Side-chain changes in a minibinder for translation machinery-associated protein 22

The target was translation machinery-associated protein 22 from Scheffersomyces stipitis: MTEVVAREVYYCGVCSFPPEYCEFGVSLKRCKDWLQDNNQELFDKIYSDDALATQTSTLSIERQEKISQELAKKQLKEEAKQERELQKKLASKVLIKRIERNRRKHIISISGLEVFNIDMKKLAKTFASKFATGASVTKTADKKEEILVQGDVSDEAKEYIEKLLEEQGLNGVEVEQVDEKKKKKATAPGATPAA

The starting design was this 94-residue minibinder: SGEMRRIIELMEEILEEARRIDGRLYRRMRRLLRRFFREFMEIVRNGLDEEEVDRAMHRLWREGFEVADDYDADRVVQVLLDLDDAVDDFVDAN

Backbone model:
């Protein structure tokens, strides 16, 4: 039988420190592996889960509490954002301009839809099909979008938009209709009679 | 006539704007405008029936707005509106 005897001081085979001091070296992982293979009892004494548990358990509890507080703050912030967005929608107005063209022809301009997250292109296609007419999304001078719809369909367009808003739970949103005449054209230079 | 020249100028403006945006938009608008002008000149030759002009213009608007909307061609939409005004002016003058 081969006997290995640590006489008075037992040293780590990797770093040459007493095993209690391996943590101050640069090769702690190798030292722990060596100690575990060569002296399991001392390894357990130094590195037992019980010896580490108090500090680890305390940090885990504090970490969990911090995470819970962060989640609660994030939820409150999100709820406040959603409430602000809802109030903005309820305070908003949809405007339908009924524009008279020559000889009682009409075109409808619908604006103010951006805040409701309505797909303007899809809505224009719906109106074109529903009213059997032309409809297009265009930009106004202030870079806002509008839907132009041919025909005298202001009442029908209002009814459909109110239904869409009701489906979003927005029954209090104002849908205003106004009548406009086409602006008078400036006198064109060089207009000539037919020859 | 001056009104007919205005109609042709607006049709050319639509095509110039469409070509600047996309060659497919140009070809689609050119097809629609040539169909409209053929129909319009036939109506003019046959006595300029206002209801027939209105039907021809409605077809152009419906299809023209759809095509222009597919390409976000706001200027094309605006010139189509000007073209309708010019056609009305021609009908009123004749």
């Amino acid at each position: 039988m081969t006997e290995v005897v640590a006489r008075e001081v037992y040293y780590c085979g990797v770093c040459s420190f007493p095993p209690e001091y391996c943590e101050f070296g640069v090769s702690l992982k190798r030292c722990k592996d060596w100690l575990q293979d060569n002296n399991q009892e001392l390894f357990d004494k130094i590195y037992s889960d019980d010896a580490l548990a108090t500090q680890t358990s305390t940090l885990s509890i504090e970490r969990q509490e911090k995470i819970s507080q962060e989640l609660a703050k994030k939820q409150l912030k999100e709820e406040a954002k959603q409430e602000r967005e809802l109030q903005k929608k309820l305070a908003s107005k949809v405007l339908i301009k009924r524009i008279e063209r020559n000889r009682r022809k009409h075109i409808i301009s619908i604006s103010g839809l951006e805040v409701f997250n309505i797909d303007m292109k899809k809505l224009a296609k719906t109106f074109a099909s529903k009213f059997a007419t032309g409809a297009s999304v265009t930009k106004t001078a202030d870079k806002k979008e509008e839907i132009l719809v041919q025909g005298d369909v202001s009442d029908e367009a209002k009814e459909y938009i109110e239904k869409l808003l009701e489906e979003q739970g927005l029954n209090g949103v104002e849908v205003e209709q106004v009548d406009e005449k086409k602006k008078k054209k400036a006198t064109a230079p060089g207009a000539t009679p037919a020859a | 006539s001056g009104e007919m020249r205005r109609i042709i100028e607006l049709m050319e403006e639509i095509l110039e704007e469409a070509r600047r945006i996309d060659g497919r938009l140009y070809r689609r608008m050119r097809r629609l405008l040539r169909r409209f002008f053929r129909e319009f000149m036939e109506i003019v030759r046959n006595g300029l029936d206002e209801e027939e002009v209105d039907r021809a213009m409605h077809r152009l608007w419906r299809e023209g707005f759809e095509v222009a909307d597919d390409y976000d061609a706001d200027r094309v939409v605006q010139v189509l509106l000007d073209l309708d005004d010019a056609v009305d002016d021609f009908v009123d003058a004749n």

Every structure and outcome described here was a computed prediction, and none was measured.

Consider D74Q, which was predicted to worsen binding. Asp74, in the binder's fourth helix, rested against the target's Thr138 and hydrogen-bonded to the backbone of Lys139. Glutamine kept those interactions, but the binder shifted, and its Phe65 and Val77 lost touch with the target's Ser136 and Thr138, respectively. The longer side chain may have fitted only by displacing its neighbours. The starting design remained the parent, the design on which the next variant was built.

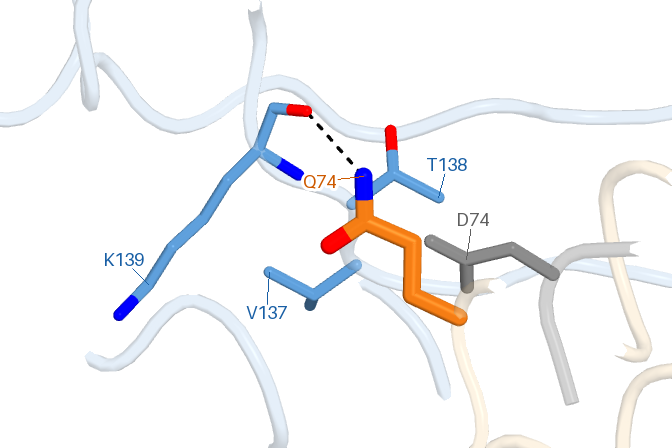
D74Q, with the old side chain in gray, the new one in orange, and the target's Val137, Thr138 and Lys139 in blue. These views use one predicted model apiece and draw its polar contacts as dashes; a bond that most other predictions lack is treated as absent in the text.

Against the target, D74S together with Q78Y made for a better predicted binder. Serine preserved the contacts of Asp74. One turn along the helix, Gln78 had only grazed the target's Leu148, whereas tyrosine lay against Leu148 and Thr138 and hydrogen-bonded to Thr138 and Glu146. A ring tipped with a hydroxyl suits such a partly greasy, partly polar patch, although this variant could not divide the credit between the mutations. Both were carried forward.

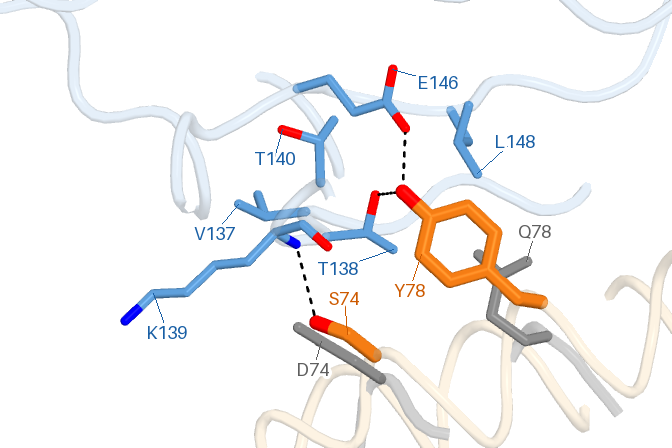
D74S and Q78Y beside the target's Thr138, Lys139, Glu146 and Leu148.

Let's talk about D69M. It helped predicted binding slightly. Asp69, in the binder's third helix, had formed a salt bridge with the target's Lys121 and hydrogen bonds to Ser136 and the Val137 backbone. Methionine gave these up, but kept a backbone hydrogen bond to Lys121 and spread across the target's Ala124, Lys125 and Val137. Covering that nonpolar surface, which includes the carbon stems of the lysines, probably just outweighed the lost polar bonds. This variant became the parent.

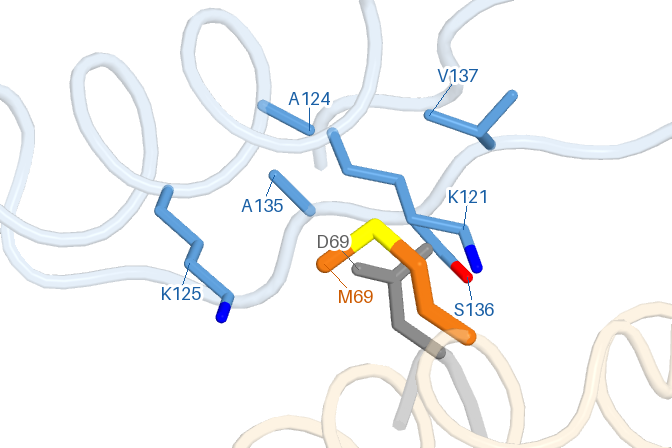
D69M among the target's Lys121, Ala124, Lys125, Ser136 and Val137.

For F65I, predicted binding was far lower. Phe65, in the binder's third helix, lay across the target's Gly134, Ala135 and Ser136 and reached Ile107. Isoleucine lost the contact with Ile107 and the backbone hydrogen bond to Ser136, while the binder's Arg62 came away from the target's Ala132 and Thr133. A short, beta-branched side chain was presumably a poor substitute for a flat ring on this stretch of small residues. The parent kept Phe65.

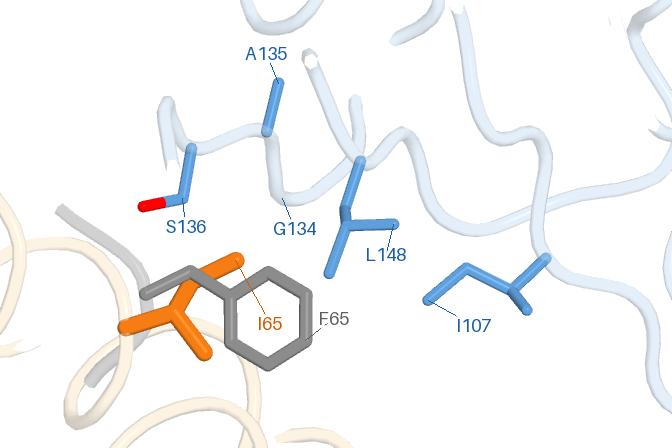
F65I against the target's Ile107, Gly134, Ala135 and Ser136.

When Y78V was introduced into the binder, modelled binding weakened. Valine made no lasting contact with the target, so the hydrogen bonds to Thr138 and Glu146 disappeared along with the packing against Thr138, Leu148 and Ala188. This single mutation suggested that the tyrosine mattered in itself, though it could not distinguish the ring's contribution from the hydroxyl's. Tyr78 stayed.

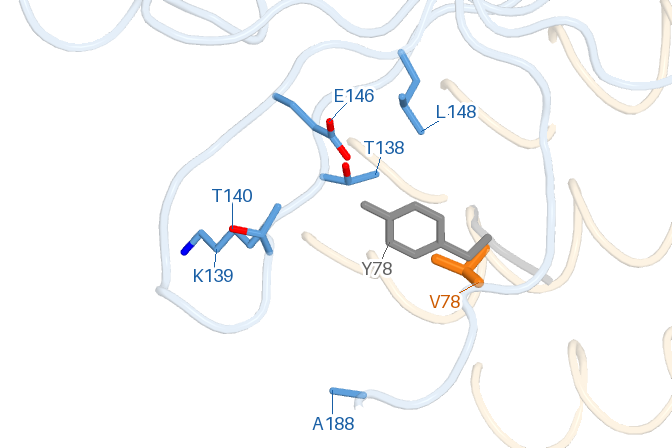
Y78V with the target's Thr138, Glu146, Leu148 and Ala188.

Next came W61Y with D92K, and relative to the parent, predicted binding was about unchanged. In the third helix, tyrosine leaned on the target's Gln150 as tryptophan had, and added a hydrogen bond to Arg101. Near the end of the fourth helix, lysine gave up the salt bridge that Asp92 had made with the target's Arg103. The gain and loss may have cancelled, or both may have been minor. Neither mutation was kept.

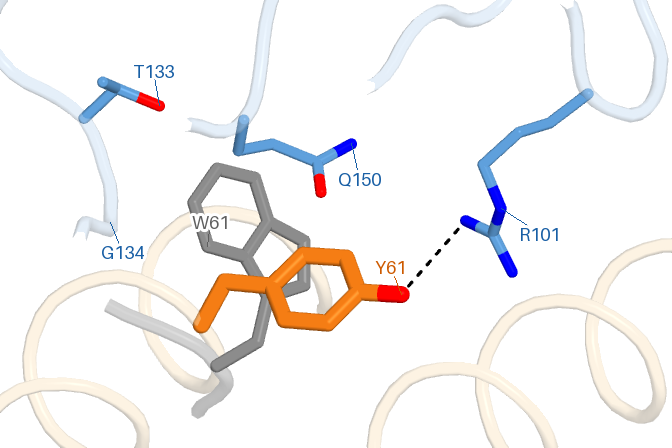
W61Y near the target's Arg101, Thr133, Gly134 and Gln150.

Consider H58Y, which left computed binding much as it was. At this third-helix position, tyrosine kept histidine's hydrogen bond to the backbone of the target's Ala132 and also touched Thr133 and Gln150. Meanwhile the binder's Phe65 and Leu81 lost contact with the target's Gly134 and Ile107, respectively, perhaps offsetting the gain. The parent was retained.

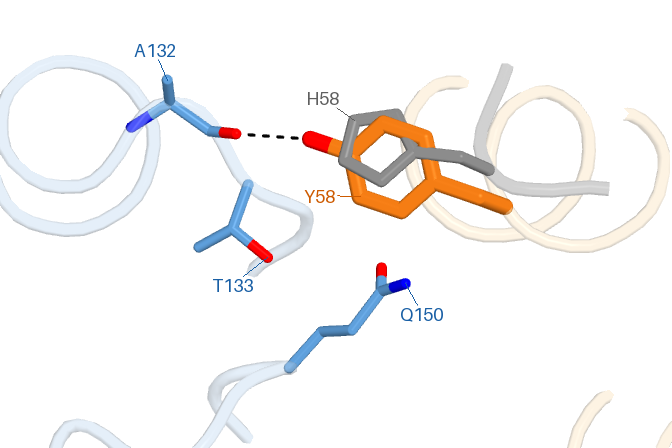
H58Y beside the target's Ala132, Thr133 and Gln150.

Against the target, D89Q made for an essentially unchanged binder in the predictions. Asp89, in the fourth helix, only brushed the target's Asn102, and glutamine found no consistent partner. A charge at the rim with no salt bridge to make apparently cost little to remove. The mutation was not carried forward.

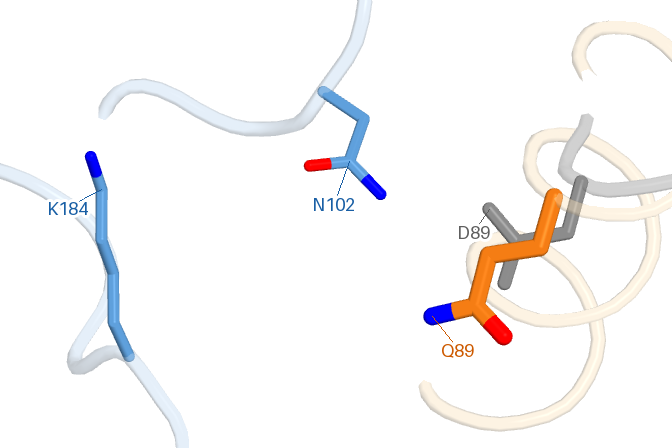
D89Q with the target's Asn102 and Lys184.

Let's talk about D84T. It hardly changed predicted binding. Asp84, also in the fourth helix, formed salt bridges with the target's Arg101 and Lys105, while threonine held on to nothing. The binder's Asp85, Asp88 and Asp89 picked up contacts with the target's Asn102 or Arg103, so the surrounding acids may have covered for the loss. The parent kept Asp84.

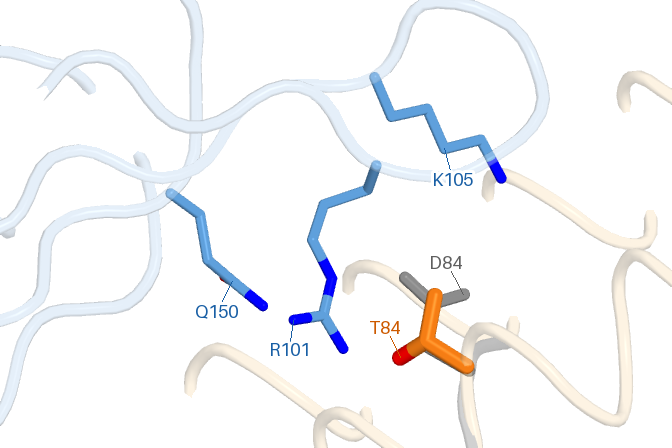
D84T near the target's Arg101, Lys105 and Gln150.

For D85W, computed binding was lower. The binder's Asp85 had paired with the target's Arg101 and Lys182. Tryptophan replaced those salt bridges with packing along Arg101 and Lys182 through Lys184, plus a hydrogen bond to the Lys184 backbone. It touched more of the target, but in such positively charged surroundings a carboxylate was probably worth more than a large ring. Asp85 stayed.

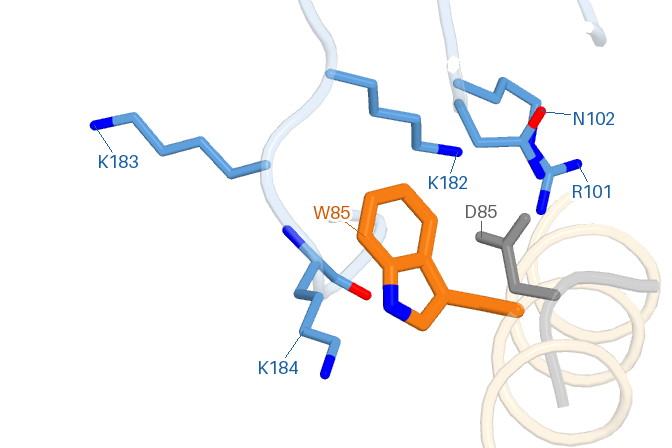
D85W among the target's Arg101, Lys182, Lys183 and Lys184.

When M69Q was introduced, predicted binding weakened slightly. Glutamine still touched the target's Lys121, Ser136 and Val137, and it hydrogen-bonded to the Val137 backbone as the original aspartate had. It lacked methionine's contacts with Ala124 and Lys125, however, which again suggested a modest advantage for nonpolar coverage of that target helix. The parent kept Met69.

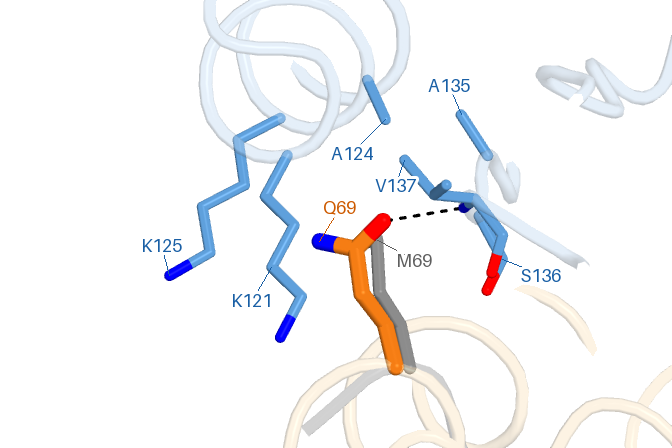
M69Q beside the target's Lys121, Ala124, Lys125 and Val137.

The next variant combined D70W and L81Y, and relative to the parent, predicted binding deteriorated sharply. Asp70, in the third helix, had only skimmed the target's Lys121 and Lys125. Leu81, in the fourth, had nestled against the target's Arg101 and Ile107, with a backbone hydrogen bond to Arg101. The variant could not be placed reliably on the target, so there were no trustworthy new contacts to explain the result. Crowding by either large ring was one possibility, and both mutations were dropped.

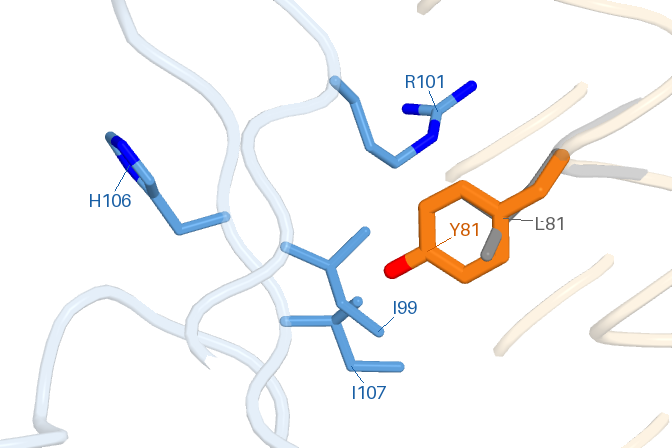
L81Y, with the parent overlaid on the variant's pose, near the target's Ile99, Arg101, His106 and Ile107.

Consider H58Q, which was predicted to leave binding about the same. Glutamine made the hydrogen bond to the backbone of the target's Ala132, just as histidine and tyrosine had. The position seemed to accept quite different shapes, at least among side chains able to donate a hydrogen bond. His58 remained in the parent.

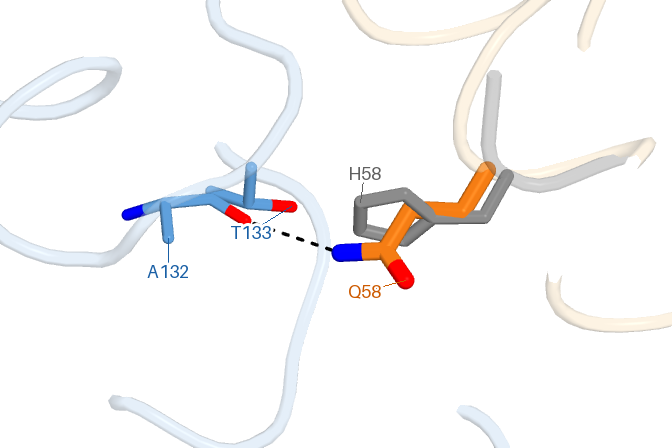
H58Q next to the target's Ala132 and Thr133.

Against the target, E66L made for a binder of similar predicted strength. Glu66, in the third helix, was only just within reach of the target's Ala135, and leucine made merely glancing contact with Lys125, Ala128 and Ala135. A hydrophobic side chain generally pays off when it is buried, and this one probably sat too far out. It was not kept.

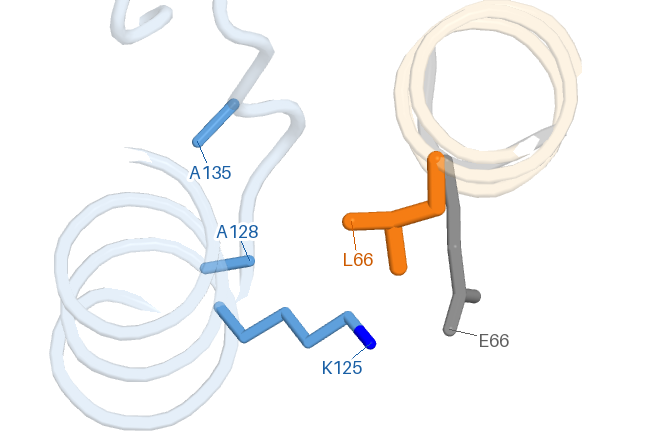
E66L with the target's Lys125, Ala128 and Ala135.

Let's talk about W61Q. It helped modelled binding slightly. The binder's Trp61 had simply rested on the target's Gln150, whereas glutamine kept that contact and added a hydrogen bond to it, with no contacts changing elsewhere. An amide can both donate and accept hydrogen bonds, which may have suited this polar partner better than a bulky indole did. This variant became the parent.

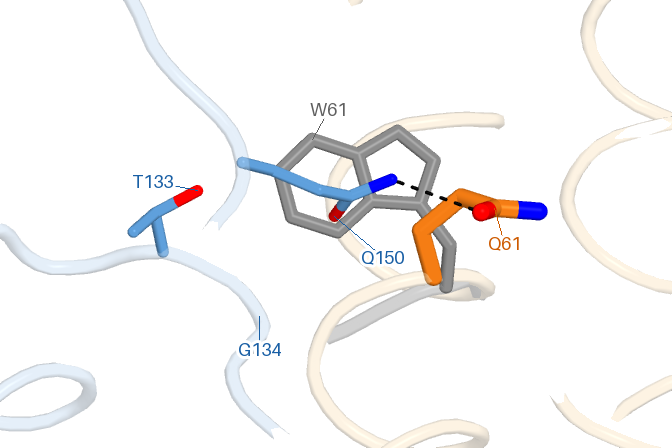
W61Q beside the target's Thr133, Gly134 and Gln150.

For M69Q combined with D88S, predicted binding was roughly steady. Gln69 again lost the target's Ala124 and Lys125, while hydrogen-bonding to the backbones of Lys121 and Val137. In the fourth helix, Ser88 traded aspartate's salt bridges with the target's Arg103 and Lys105 for a hydrogen bond to Asn102. M69Q alone had been slightly unfavorable, but in a different parent, so it was unclear whether serine compensated for it. Neither mutation was carried forward.

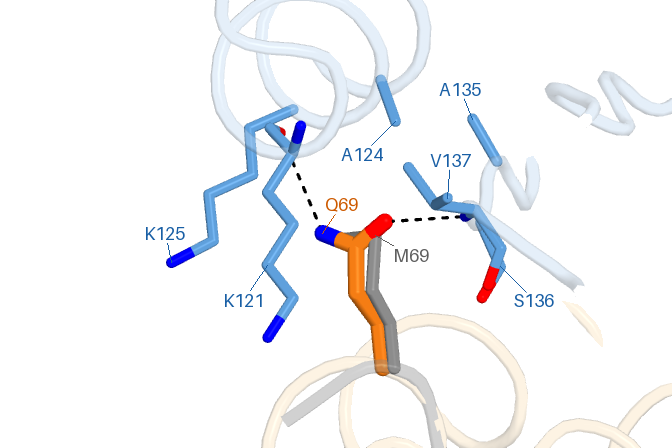
M69Q among the target's Lys121, Ala124, Lys125, Ser136 and Val137.

When Q61S and L81V were introduced together, computed binding stayed about the same. Serine kept the hydrogen bond to the target's Gln150 but not the packing against it. Valine touched the target's Arg101, yet lost leucine's backbone hydrogen bond there and its reach to Ile107. Smaller side chains thus seemed tolerable at both binder positions, at least as a pair. The parent was retained.

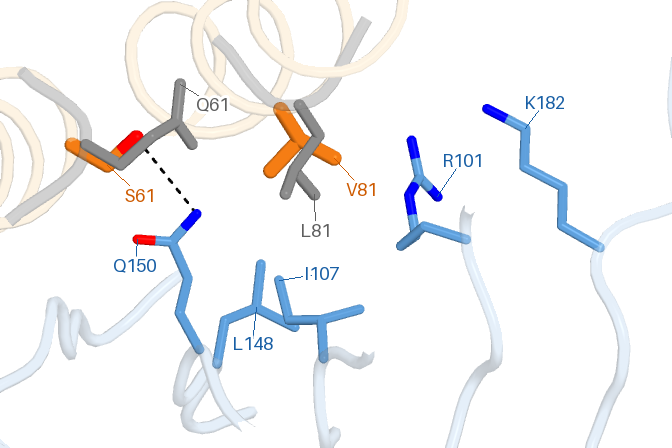
Q61S and L81V near the target's Arg101, Ile107, Leu148 and Gln150.

Then came E63Q with V77I, and relative to the parent, predicted binding deteriorated. Position 63, in the third helix, had no lasting contact with the target in either form. In the fourth helix, Ile77 touched the target's Ser136 and Thr138 just as valine had. Farther off, the binder's Phe65 lost the target's Ile107, and its Asp54 and Asp88 lost salt bridges to the target's Arg103. The extra bulk may have nudged the interface, but the local contacts did not explain the result, and neither mutation was tested alone. Both were dropped.

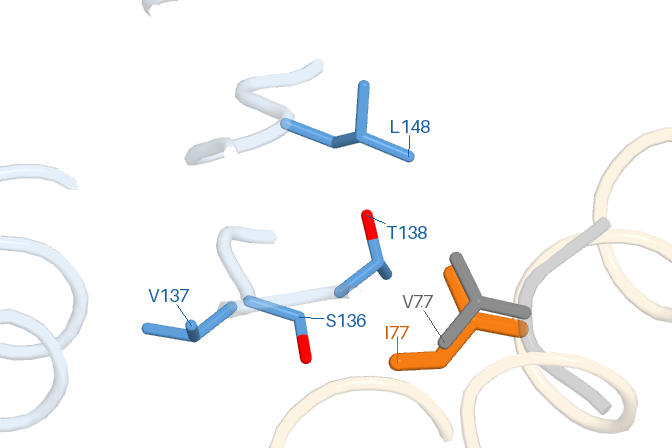
V77I against the target's Ser136, Val137, Thr138 and Leu148.

Consider R62Y with F65M, which together left predicted binding about where it was. In the third helix, Tyr62 lay against the target's Ala128, Ala132 and Thr133, giving up arginine's hydrogen bond to the Ala128 backbone and its contact with Gly134. Met65 missed the target's Ile107, as isoleucine had, but covered Gly134 through Ser136 and Gln150 and preserved the backbone hydrogen bond to Ser136. A flexible, unbranched chain could perhaps follow this surface where isoleucine could not, although Tyr62 may also have contributed. Neither mutation was kept.

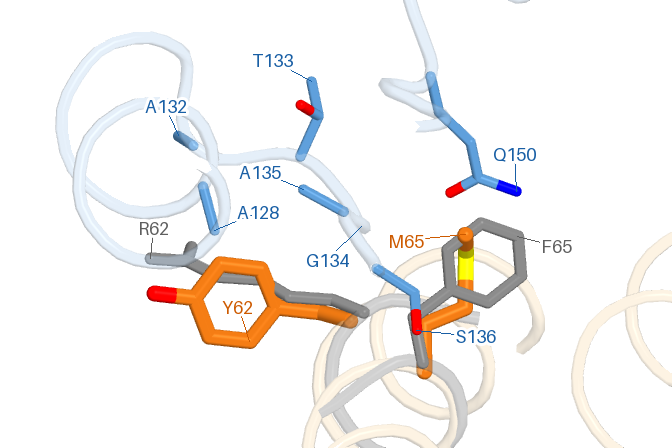
R62Y and F65M along the target's Ala128, Ala132 through Ser136, and Gln150.

The best design overall was therefore the one carrying W61Q, D69M, D74S and Q78Y. It was predicted to bind far better than the starting design, and its interface was modelled with confidence.

Its sequence was: SGEMRRIIELMEEILEEARRIDGRLYRRMRRLLRRFFREFMEIVRNGLDEEEVDRAMHRLQREGFEVAMDYDASRVVYVLLDLDDAVDDFVDAN

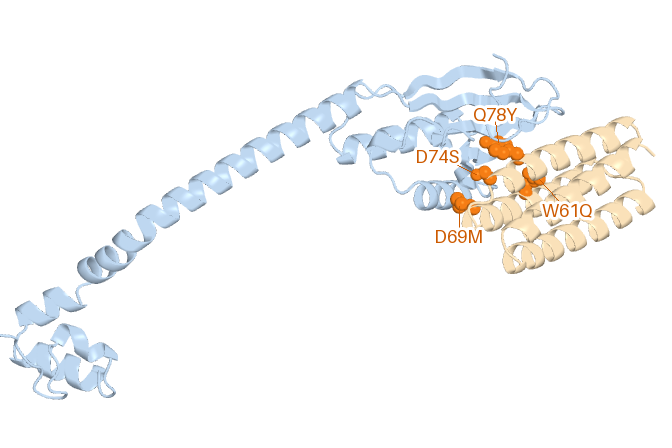
The whole final complex, with the target in pale blue, the binder in pale orange, and the side chains that differ from the start as orange spheres.

So what did this target want from a binder? The predictions favored two helices laid across the target's surface from Gly134 to Thr138, with binder positions 65 and 78 most clearly carrying the interface. Position 65 suited phenylalanine, with methionine tolerated alongside Tyr62. Position 78 suited tyrosine, which covered the target's Leu148 while hydrogen-bonding to Thr138 and Glu146. Smaller gains came from methionine at 69, reaching the target's Ala124 and Lys125, and from glutamine at 61, bonding to the target's Gln150. A small polar residue was compatible with position 74.

Beside that core, the predictions favored acidic binder residues facing the target's Arg101, Arg103, Lys105 and Lys182. The case was clearest for Asp85, whereas the acids at 84, 88, 89 and 92 could each be replaced in the variants tried. Binder positions 58 and 66 were similarly forgiving. The changes to avoid, as far as the predictions went, were short beta-branched side chains at 65 or 78, glutamine at 74, tryptophan at 85, and the pairings of D70W with L81Y and of E63Q with V77I.